# Mutating a nanobody against an enterobacterial DNA-binding protein

The surface this nanobody covers is a set of strands and adjoining loops on a DNA-binding protein from Enterobacterales, where charged and hydrophobic side chains lie close together. All structures and binding effects described here are computed, and none has been measured.

Target sequence: MANYGLFVKGKMLGARQRPKVNGQGYYNEIGVGLEIPDGFGGTKSDQVIIRVSQSLVNAGLMNQANSFVGKLVQIPVYVRAWSMEGRDGVTYNLSNDAAITEIKG

Starting nanobody: QVKLQESGGGLVQPGGSLRLSCASSVPISRLSAMGWYRQAPGKQRELVAGIPNGGIPFYADSVKGRFTISRDDAKNTVFLQMNSLTTEDTAVYYCNADLQRGWNLYKYWGQGTQVTVSS

Modelled complex:
């Protein structure tokens, strides 16, 4: 398990499956709730959706995520960037050696 | 090295439909996004549609509601369903893929397939 890298820290929202558009099967995803600064001394809610590979699903990561619903967690991720004429973005992916870590304080 | 091969182009009457396919030599699950561009004679190449890996498809305004991009990871193939074609859709259509390696984003292109919409 990596102690260094890119992590998402926030409230675990749980696991879901999202049907593929015009295809068979599902994307396996976990959600993490964020509170980010609003620029006026407060915060606003947001969320990050993280893709879970089938091998990690088979290893029980979706069930693990659901066991942490409502808790503050730290989740190792990697990103994949793309850019197509006037459009760009990233997708977030659960790292292959991932463990979901509860942050207790 | 990613190789992309388009198929499904041809001649079609206005109002008709075509389905383009783009086969990849590598698993498309390893690519950040795939998409379709087109180039009509004398014009610059333009984006038609894109589909990020695990993301929401997007379209050029000129094709929204008429074209649908989709992918089949098991077949390593991306598709473009083109409905309600007009003569303005006549172009060479190119498959494109993004691959991120380290700090670089590499783009790969197919050789293109001709779509001609004519009475």
């Amino acid at each position: 398990m990596a102690n260094y890298g890119l992590f998402v820290k926030g409230k675990m929202l749980g696991a879901r499956q999202r049907p593929k558009v015009n295809g068979q099967g599902y994307y396996n995803e976990i959600g993490v709730g964020l509170e980010i600064p609003d620029g006026f001394g407060g915060t606003k809610s947001d969320q990050v959706i993280i893709r879970v590979s089938q091998s990690l699903v088979n290893a029980g990561l979706m069930n693990q995520a659901n066991s942490f619903v409502g808790k503050l967690v730290q989740i190792p991720v990697y990103v994949r960037a793309w850019s197509m004429e006037g459009r760009d973005g990233v997708t977030y992916n659960l790292s292959n050696d991932a463990a979901i870590t509860e942050i207790k304080g | 090295q990613v190789k992309l091969q388009e198929s499904g182009g041809g001649l079609v009457q206005p109002g008709g439909s075509l389905r383009l396919s783009c086969a990849s030599s590598v698993p498309i699950s390893r690519l950040s996004a795939m998409g379709w561009y087109r180039q009509a004679p004398g014009k610059q190449r333009e984006l038609v549609a894109g589909i990020p890996n695990g993301g929401i498809p997007f379209y050029a305004d000129s094709v929204k509601g008429r074209f649908t991009i989709s992918r089949d990871d098991a077949k390593n193939t991306v598709f473009l369903q083109m409905n309600s074609l007009t003569t303005e859709d006549t172009a060479v259509y190119y498959c494109n893929a993004d691959l991120q390696r380290g700090w670089n984003l590499y783009k790969y292109w197919g050789q293109g397939t001709q779509v001609t919409v004519s009475s």

Positions are numbered sequentially along each chain, without an antibody numbering scheme. At the start, all three of the nanobody's CDR loops and part of its framework meet the target, mostly along target residues R80 to R87. Each mutant is built on and compared with the incumbent, the best design so far.

## R to S at position 30

What happens when CDR1 takes R to S at position 30?

Prediction: Binding is about the same, and the starting design remains the incumbent. The binder's R30 has no stable contact with the target, and serine only grazes target R80. Binder S32 also comes to rest against R80, but these small additions bring no clear benefit.

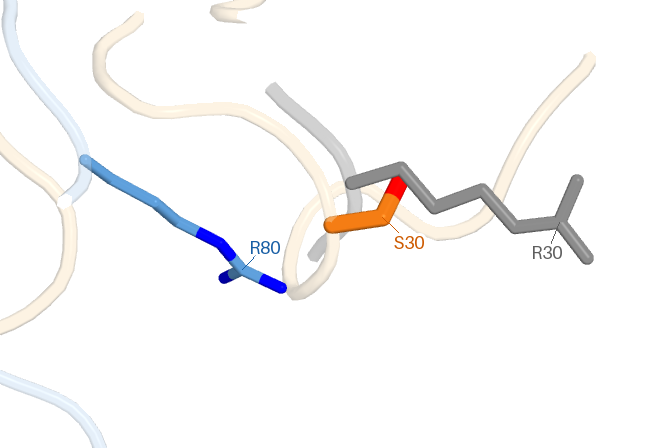
R to S at position 30 beside target R80, with the old side chain gray, the new one orange and target residues blue. Here and below, any dashes link polar atoms that lie close in one sampled model; a bond that most other predictions lack is treated as absent in the text.

## G to K at position 54

How does the nanobody fare with G to K at position 54, in CDR2?

Prediction: It is predicted to bind far worse, and glycine stays. The backbone of binder G54 hydrogen-bonds to target R18, whereas the mutant has no reliable modelled placement. Lysine probably brings unwelcome bulk and positive charge to an arginine-rich patch, and the loop may need glycine's flexibility.

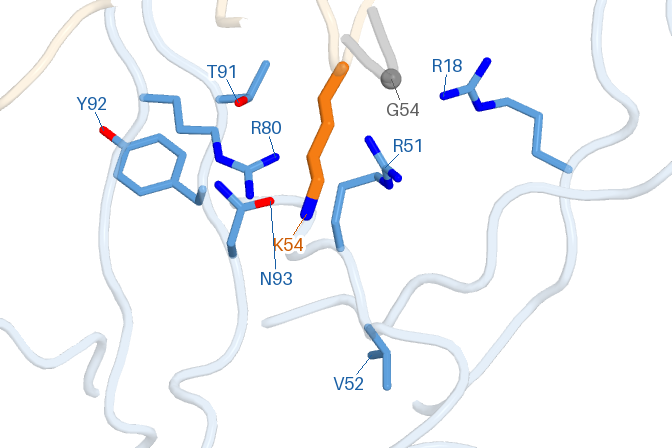
G to K at position 54, overlaid on the incumbent's pose, near target R18, R51 and R80.

## S to V at position 29

Does S to V at position 29, in CDR1, make a difference?

Prediction: Binding is essentially unchanged, so serine is retained. Either residue hydrogen-bonds to target R80 through its backbone, which plausibly explains why the side chain matters little.

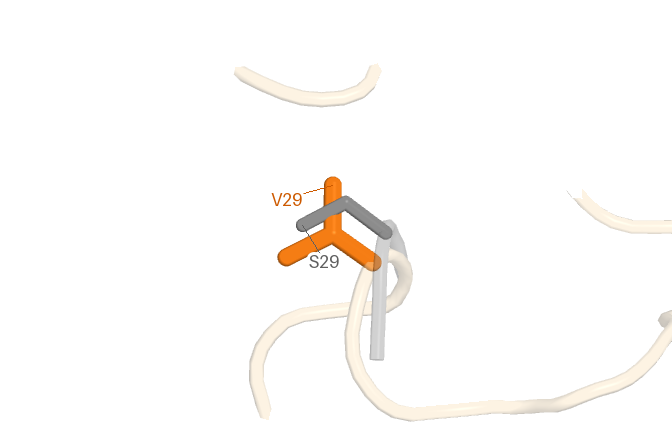
S to V at position 29, with no target residue near enough to be drawn.

## F to Q at position 58

What follows from F to Q at position 58, in CDR2?

Prediction: Binding is much weaker, and the incumbent stands. Binder F58 lies against target W82, M84 and R87; with glutamine, the complex cannot be modelled with confidence. A polar, flexible side chain is probably a poor substitute for a flat ring among these groups.

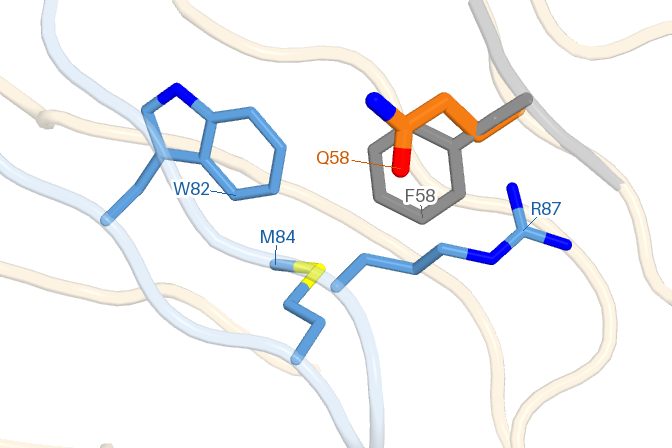
F to Q at position 58, overlaid on the incumbent's pose, with target W82, M84 and R87.

## N to F at position 96

What is the effect of N to F at position 96, at the base of CDR3?

Prediction: The mutant is predicted to bind worse and is set aside. Binder N96 only brushes target M84. Phenylalanine can pair well with methionine, but this mutant's placement is uncertain, perhaps because the ring lacks room.

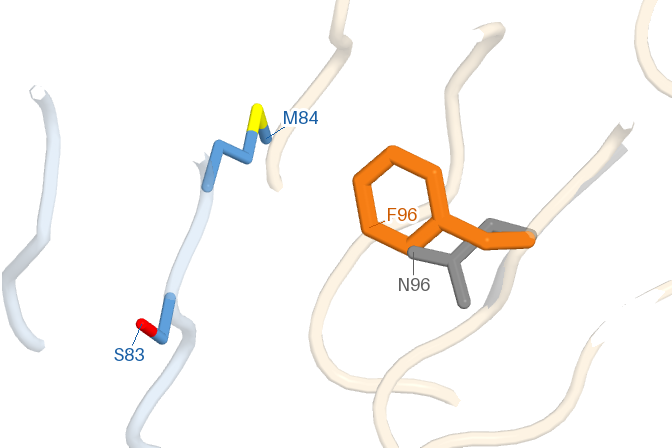
N to F at position 96, with target S83 and M84.

## F to Y at position 58 and K to M at position 107

How do F to Y at position 58, in CDR2, and K to M at position 107, in CDR3, work together?

Prediction: The pair is predicted to bind much worse, and neither is kept. No dependable binding arrangement emerges. Tyrosine adds a hydroxyl to the ring that meets target W82, M84 and R87, while methionine cannot reproduce binder K107's hydrogen bond to the backbone of target S83. Either could be responsible.

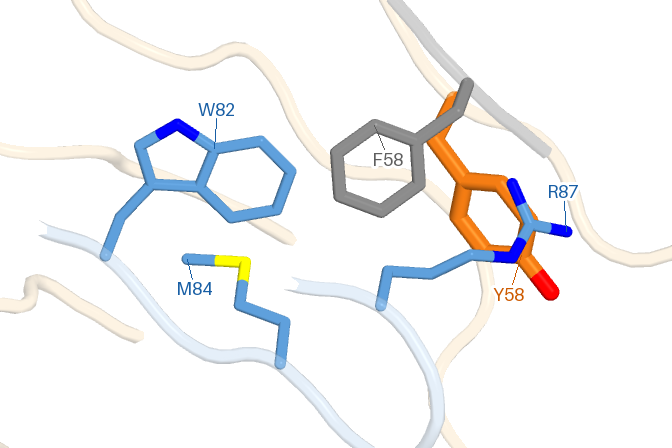
F to Y at position 58, overlaid on the incumbent's pose, with target W82, M84 and R87.

## D to V at position 98

What does D to V at position 98 do in CDR3?

Prediction: Binding stays roughly level, and aspartate remains. Binder D98 rests on target W82 and hydrogen-bonds to the backbone of target S83. Valine gives up that bond but touches both W82 and M84, while binder L105 gains contact with target A81. The added packing may offset the lost bond.

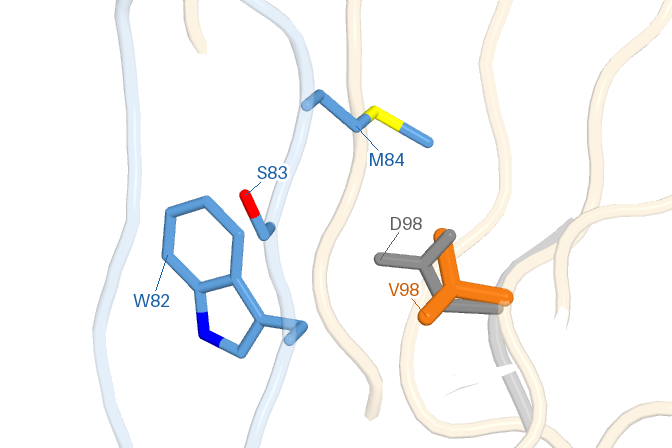
D to V at position 98, with target W82, S83 and M84.

## S to Y at position 32

And S to Y at position 32, in CDR1?

Prediction: Binding is far weaker, leaving the incumbent in place. Binder S32 sits against target W82 and hydrogen-bonds to the backbone of target A81. The tyrosine mutant finds no convincing fit, suggesting that a large ring crowds this close approach to the strand.

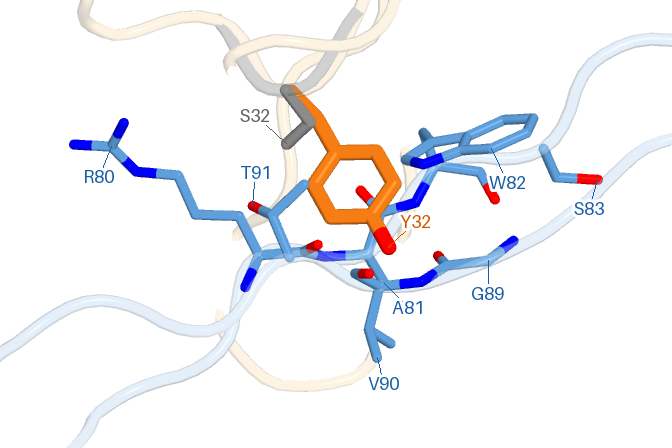
S to Y at position 32, overlaid on the incumbent's pose, near target R80, A81 and W82.

## D to F at position 98 and L to S at position 105

What if CDR3 takes both D to F at position 98 and L to S at position 105?

Prediction: This mutant is predicted to bind worse and is dropped. Both original residues contact target W82 and S83, but the mutant's contacts cannot be reliably assigned. Phenylalanine may be too large where valine is tolerated, or serine may lose leucine's hydrophobic packing; the pairing leaves this open.

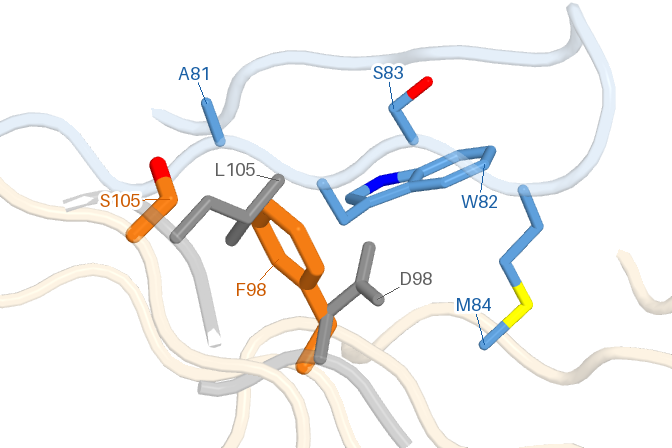
D to F at position 98 and L to S at position 105, with target A81 through M84.

## N to D at position 53

How does N to D at position 53, in CDR2, affect binding?

Prediction: Binding is stronger, and this mutant becomes the incumbent. Binder D53 keeps asparagine's backbone hydrogen bond to target R51 and adds salt bridges with target R51 and R80. Aspartate has nearly the same shape as asparagine, so its negative charge is the likely advantage. Elsewhere, the backbones of binder R30 and L31 gain hydrogen bonds to target R80, and that of binder I69 to target N22.

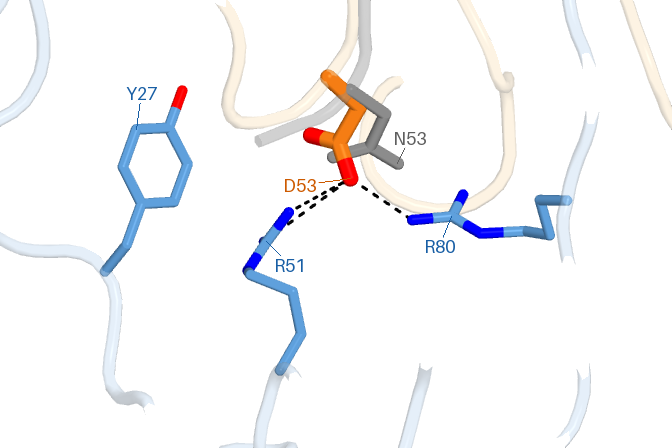
N to D at position 53, with target Y27, R51 and R80.

## S to D at position 32 and Y to A at position 59

What comes of S to D at position 32, in CDR1, with Y to A at position 59, in CDR2?

Prediction: The mutant is predicted to bind better, and both mutations carry forward. Binder D32 trades serine's contacts with target A81 and W82 for packing and a salt bridge with target R80. Binder A59 preserves tyrosine's backbone hydrogen bond to target R87.

Binder residues 29 to 31 lose their backbone bonds to R80, while binder P57 and R71 gain contacts with target N22, and binder Q100 with target V79. The salt bridge is a plausible source of the gain, but neither mutation can claim it alone.

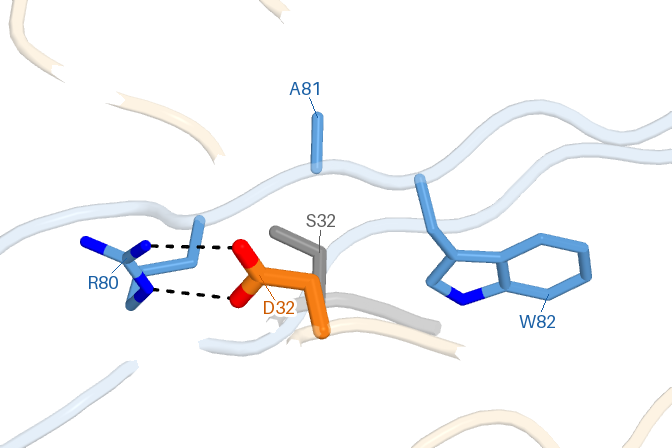
S to D at position 32, with target R80, A81 and W82.

## D to W at position 32 and P to W at position 52

What results from D to W at position 32, in CDR1, plus P to W at position 52, in CDR2?

Prediction: Binding is much weaker, and both are discarded. The incumbent pairs D32 with target R80 and sets P52 against target W82, while the mutant has no trustworthy placement. Lost charge, crowding by either tryptophan or a reshaped CDR2 could each contribute.

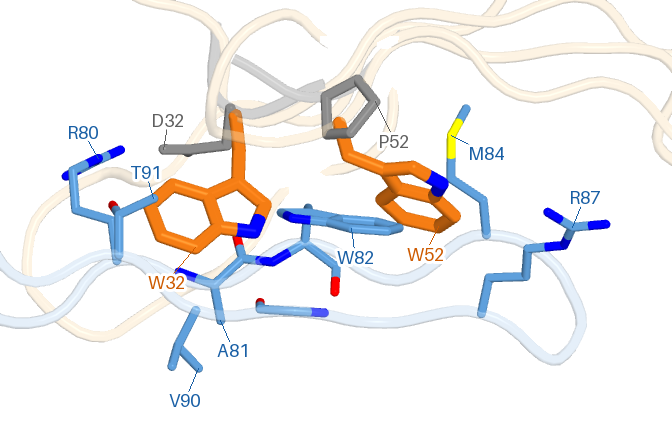
D to W at position 32 and P to W at position 52, overlaid on the incumbent's pose, near target R80, W82 and M84.

## I to Y at position 51

How does the design respond to I to Y at position 51, in CDR2?

Prediction: It is predicted to bind better and takes over as incumbent. The binder's isoleucine scarcely reaches target V21 and N22, whereas tyrosine presses against V21 and hydrogen-bonds to its backbone. Greater reach and a polar tip appear to suit this loop. Binder P52 also gains contact with target M84 and binder R71 bonds to target Y27, although binder P57 leaves target N22.

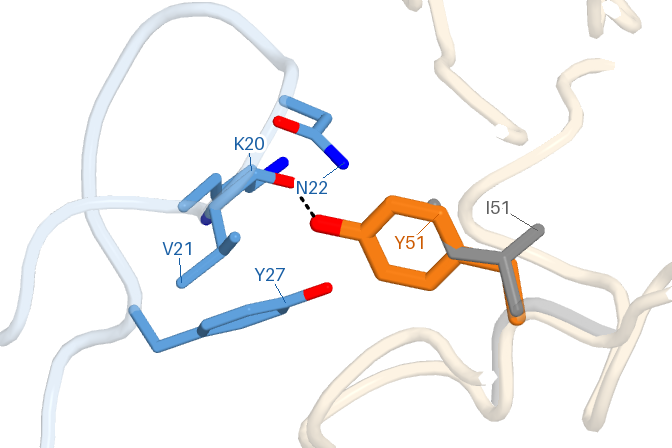
I to Y at position 51, with target K20, V21, N22 and Y27.

## I to V at position 56 and F to Y at position 58

What happens in CDR2 with I to V at position 56 and F to Y at position 58?

Prediction: The combination is predicted to bind far worse and is not adopted. Its position on the target is unresolved. Binder I56 only skims target R18 and V21, while F58 is nestled against target W82, M84 and R87. Suspicion falls on tyrosine, which also appears in an earlier unfavorable pair, but it has not been tested alone.

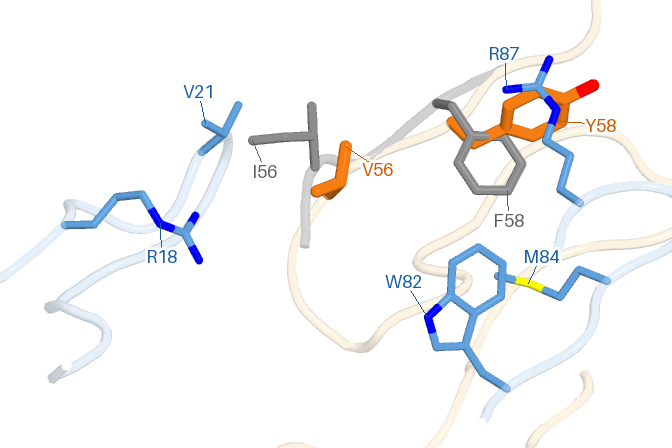
I to V at position 56 and F to Y at position 58, overlaid on the incumbent's pose, with target R18, V21, W82, M84 and R87.

## D to W at position 53

What about D to W at position 53, in CDR2?

Prediction: Binding is far weaker, so aspartate stays. Tryptophan lies against target R51 but cannot form aspartate's salt bridge. Binder R30 regains a backbone bond to target R80, while binder R71 and Q100 lose hydrogen bonds to target Y27 and R80, respectively. Both lost charge and added bulk probably matter.

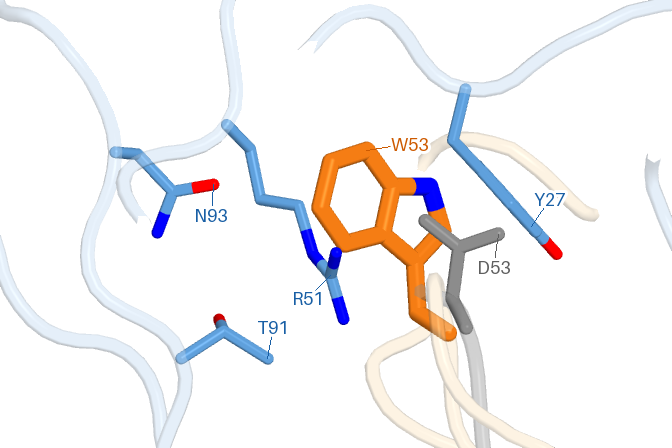
D to W at position 53, with target Y27, R51, T91 and N93.

## D to L at position 32

Where does D to L at position 32, in CDR1, leave the design?

Prediction: It is predicted to bind much worse, and the incumbent holds. Leucine still touches target R80, but the salt bridge disappears. Binder A33 and D98 also lose contact with target W82, and D98 its bond to the backbone of target S83. Together with the serine and tyrosine results, this suggests a site suited to small polar residues.

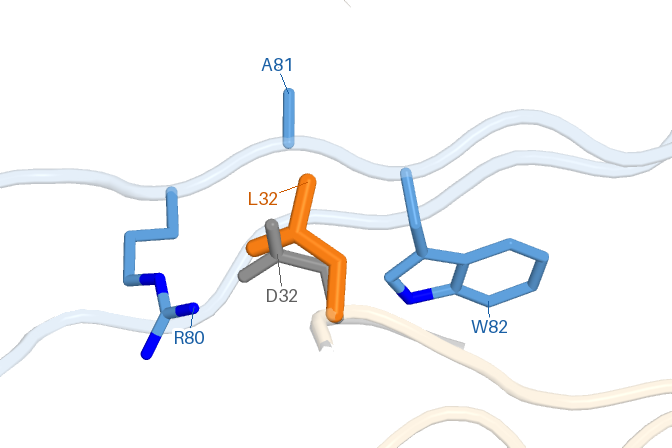
D to L at position 32, with target R80, A81 and W82.

## The resulting design

The best design combines S to D at position 32, I to Y at position 51, N to D at position 53 and Y to A at position 59. It is predicted to bind far better than the starting nanobody, with a confidently modelled interface.

Final nanobody: QVKLQESGGGLVQPGGSLRLSCASSVPISRLDAMGWYRQAPGKQRELVAGYPDGGIPFAADSVKGRFTISRDDAKNTVFLQMNSLTTEDTAVYYCNADLQRGWNLYKYWGQGTQVTVSS

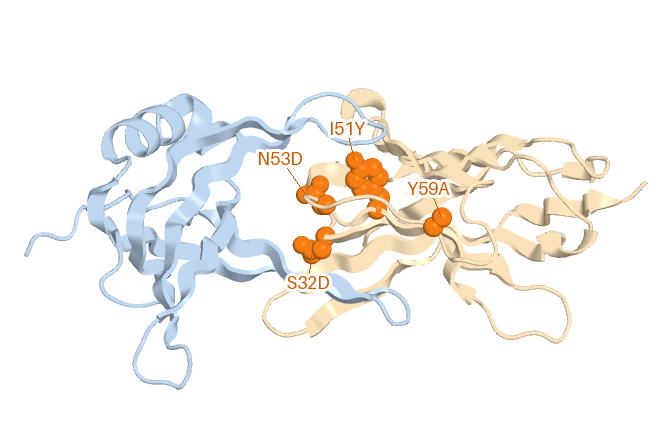
The whole final complex, with the target pale blue, the binder pale orange and side chains that differ from the start as orange spheres.

## What this target wants from a binder

The predictions favor compact acidic side chains facing the target's arginines: binder D32 against R80 and binder D53 against R51. They also favor phenylalanine at binder position 58, on the patch formed by target W82, M84 and R87. Binder A33, P52, D98 and L105 complete the packing around W82, while Q100 and K107 hydrogen-bond to that strand's backbone.

At the target's V21 loop, the predictions favor tyrosine at binder position 51, which offers both packing and a hydrogen bond. The framework adds modelled support nearby, with binder I69 through R71 meeting target N22 and binder D73 pairing with target K20.

The substitutions tried singly at binder positions 29, 30 and 98 make little predicted difference. The predictions argue against large or hydrophobic replacements at 32 and 53, lysine in place of glycine at 54, phenylalanine at 96, and glutamine or, less certainly, tyrosine at 58.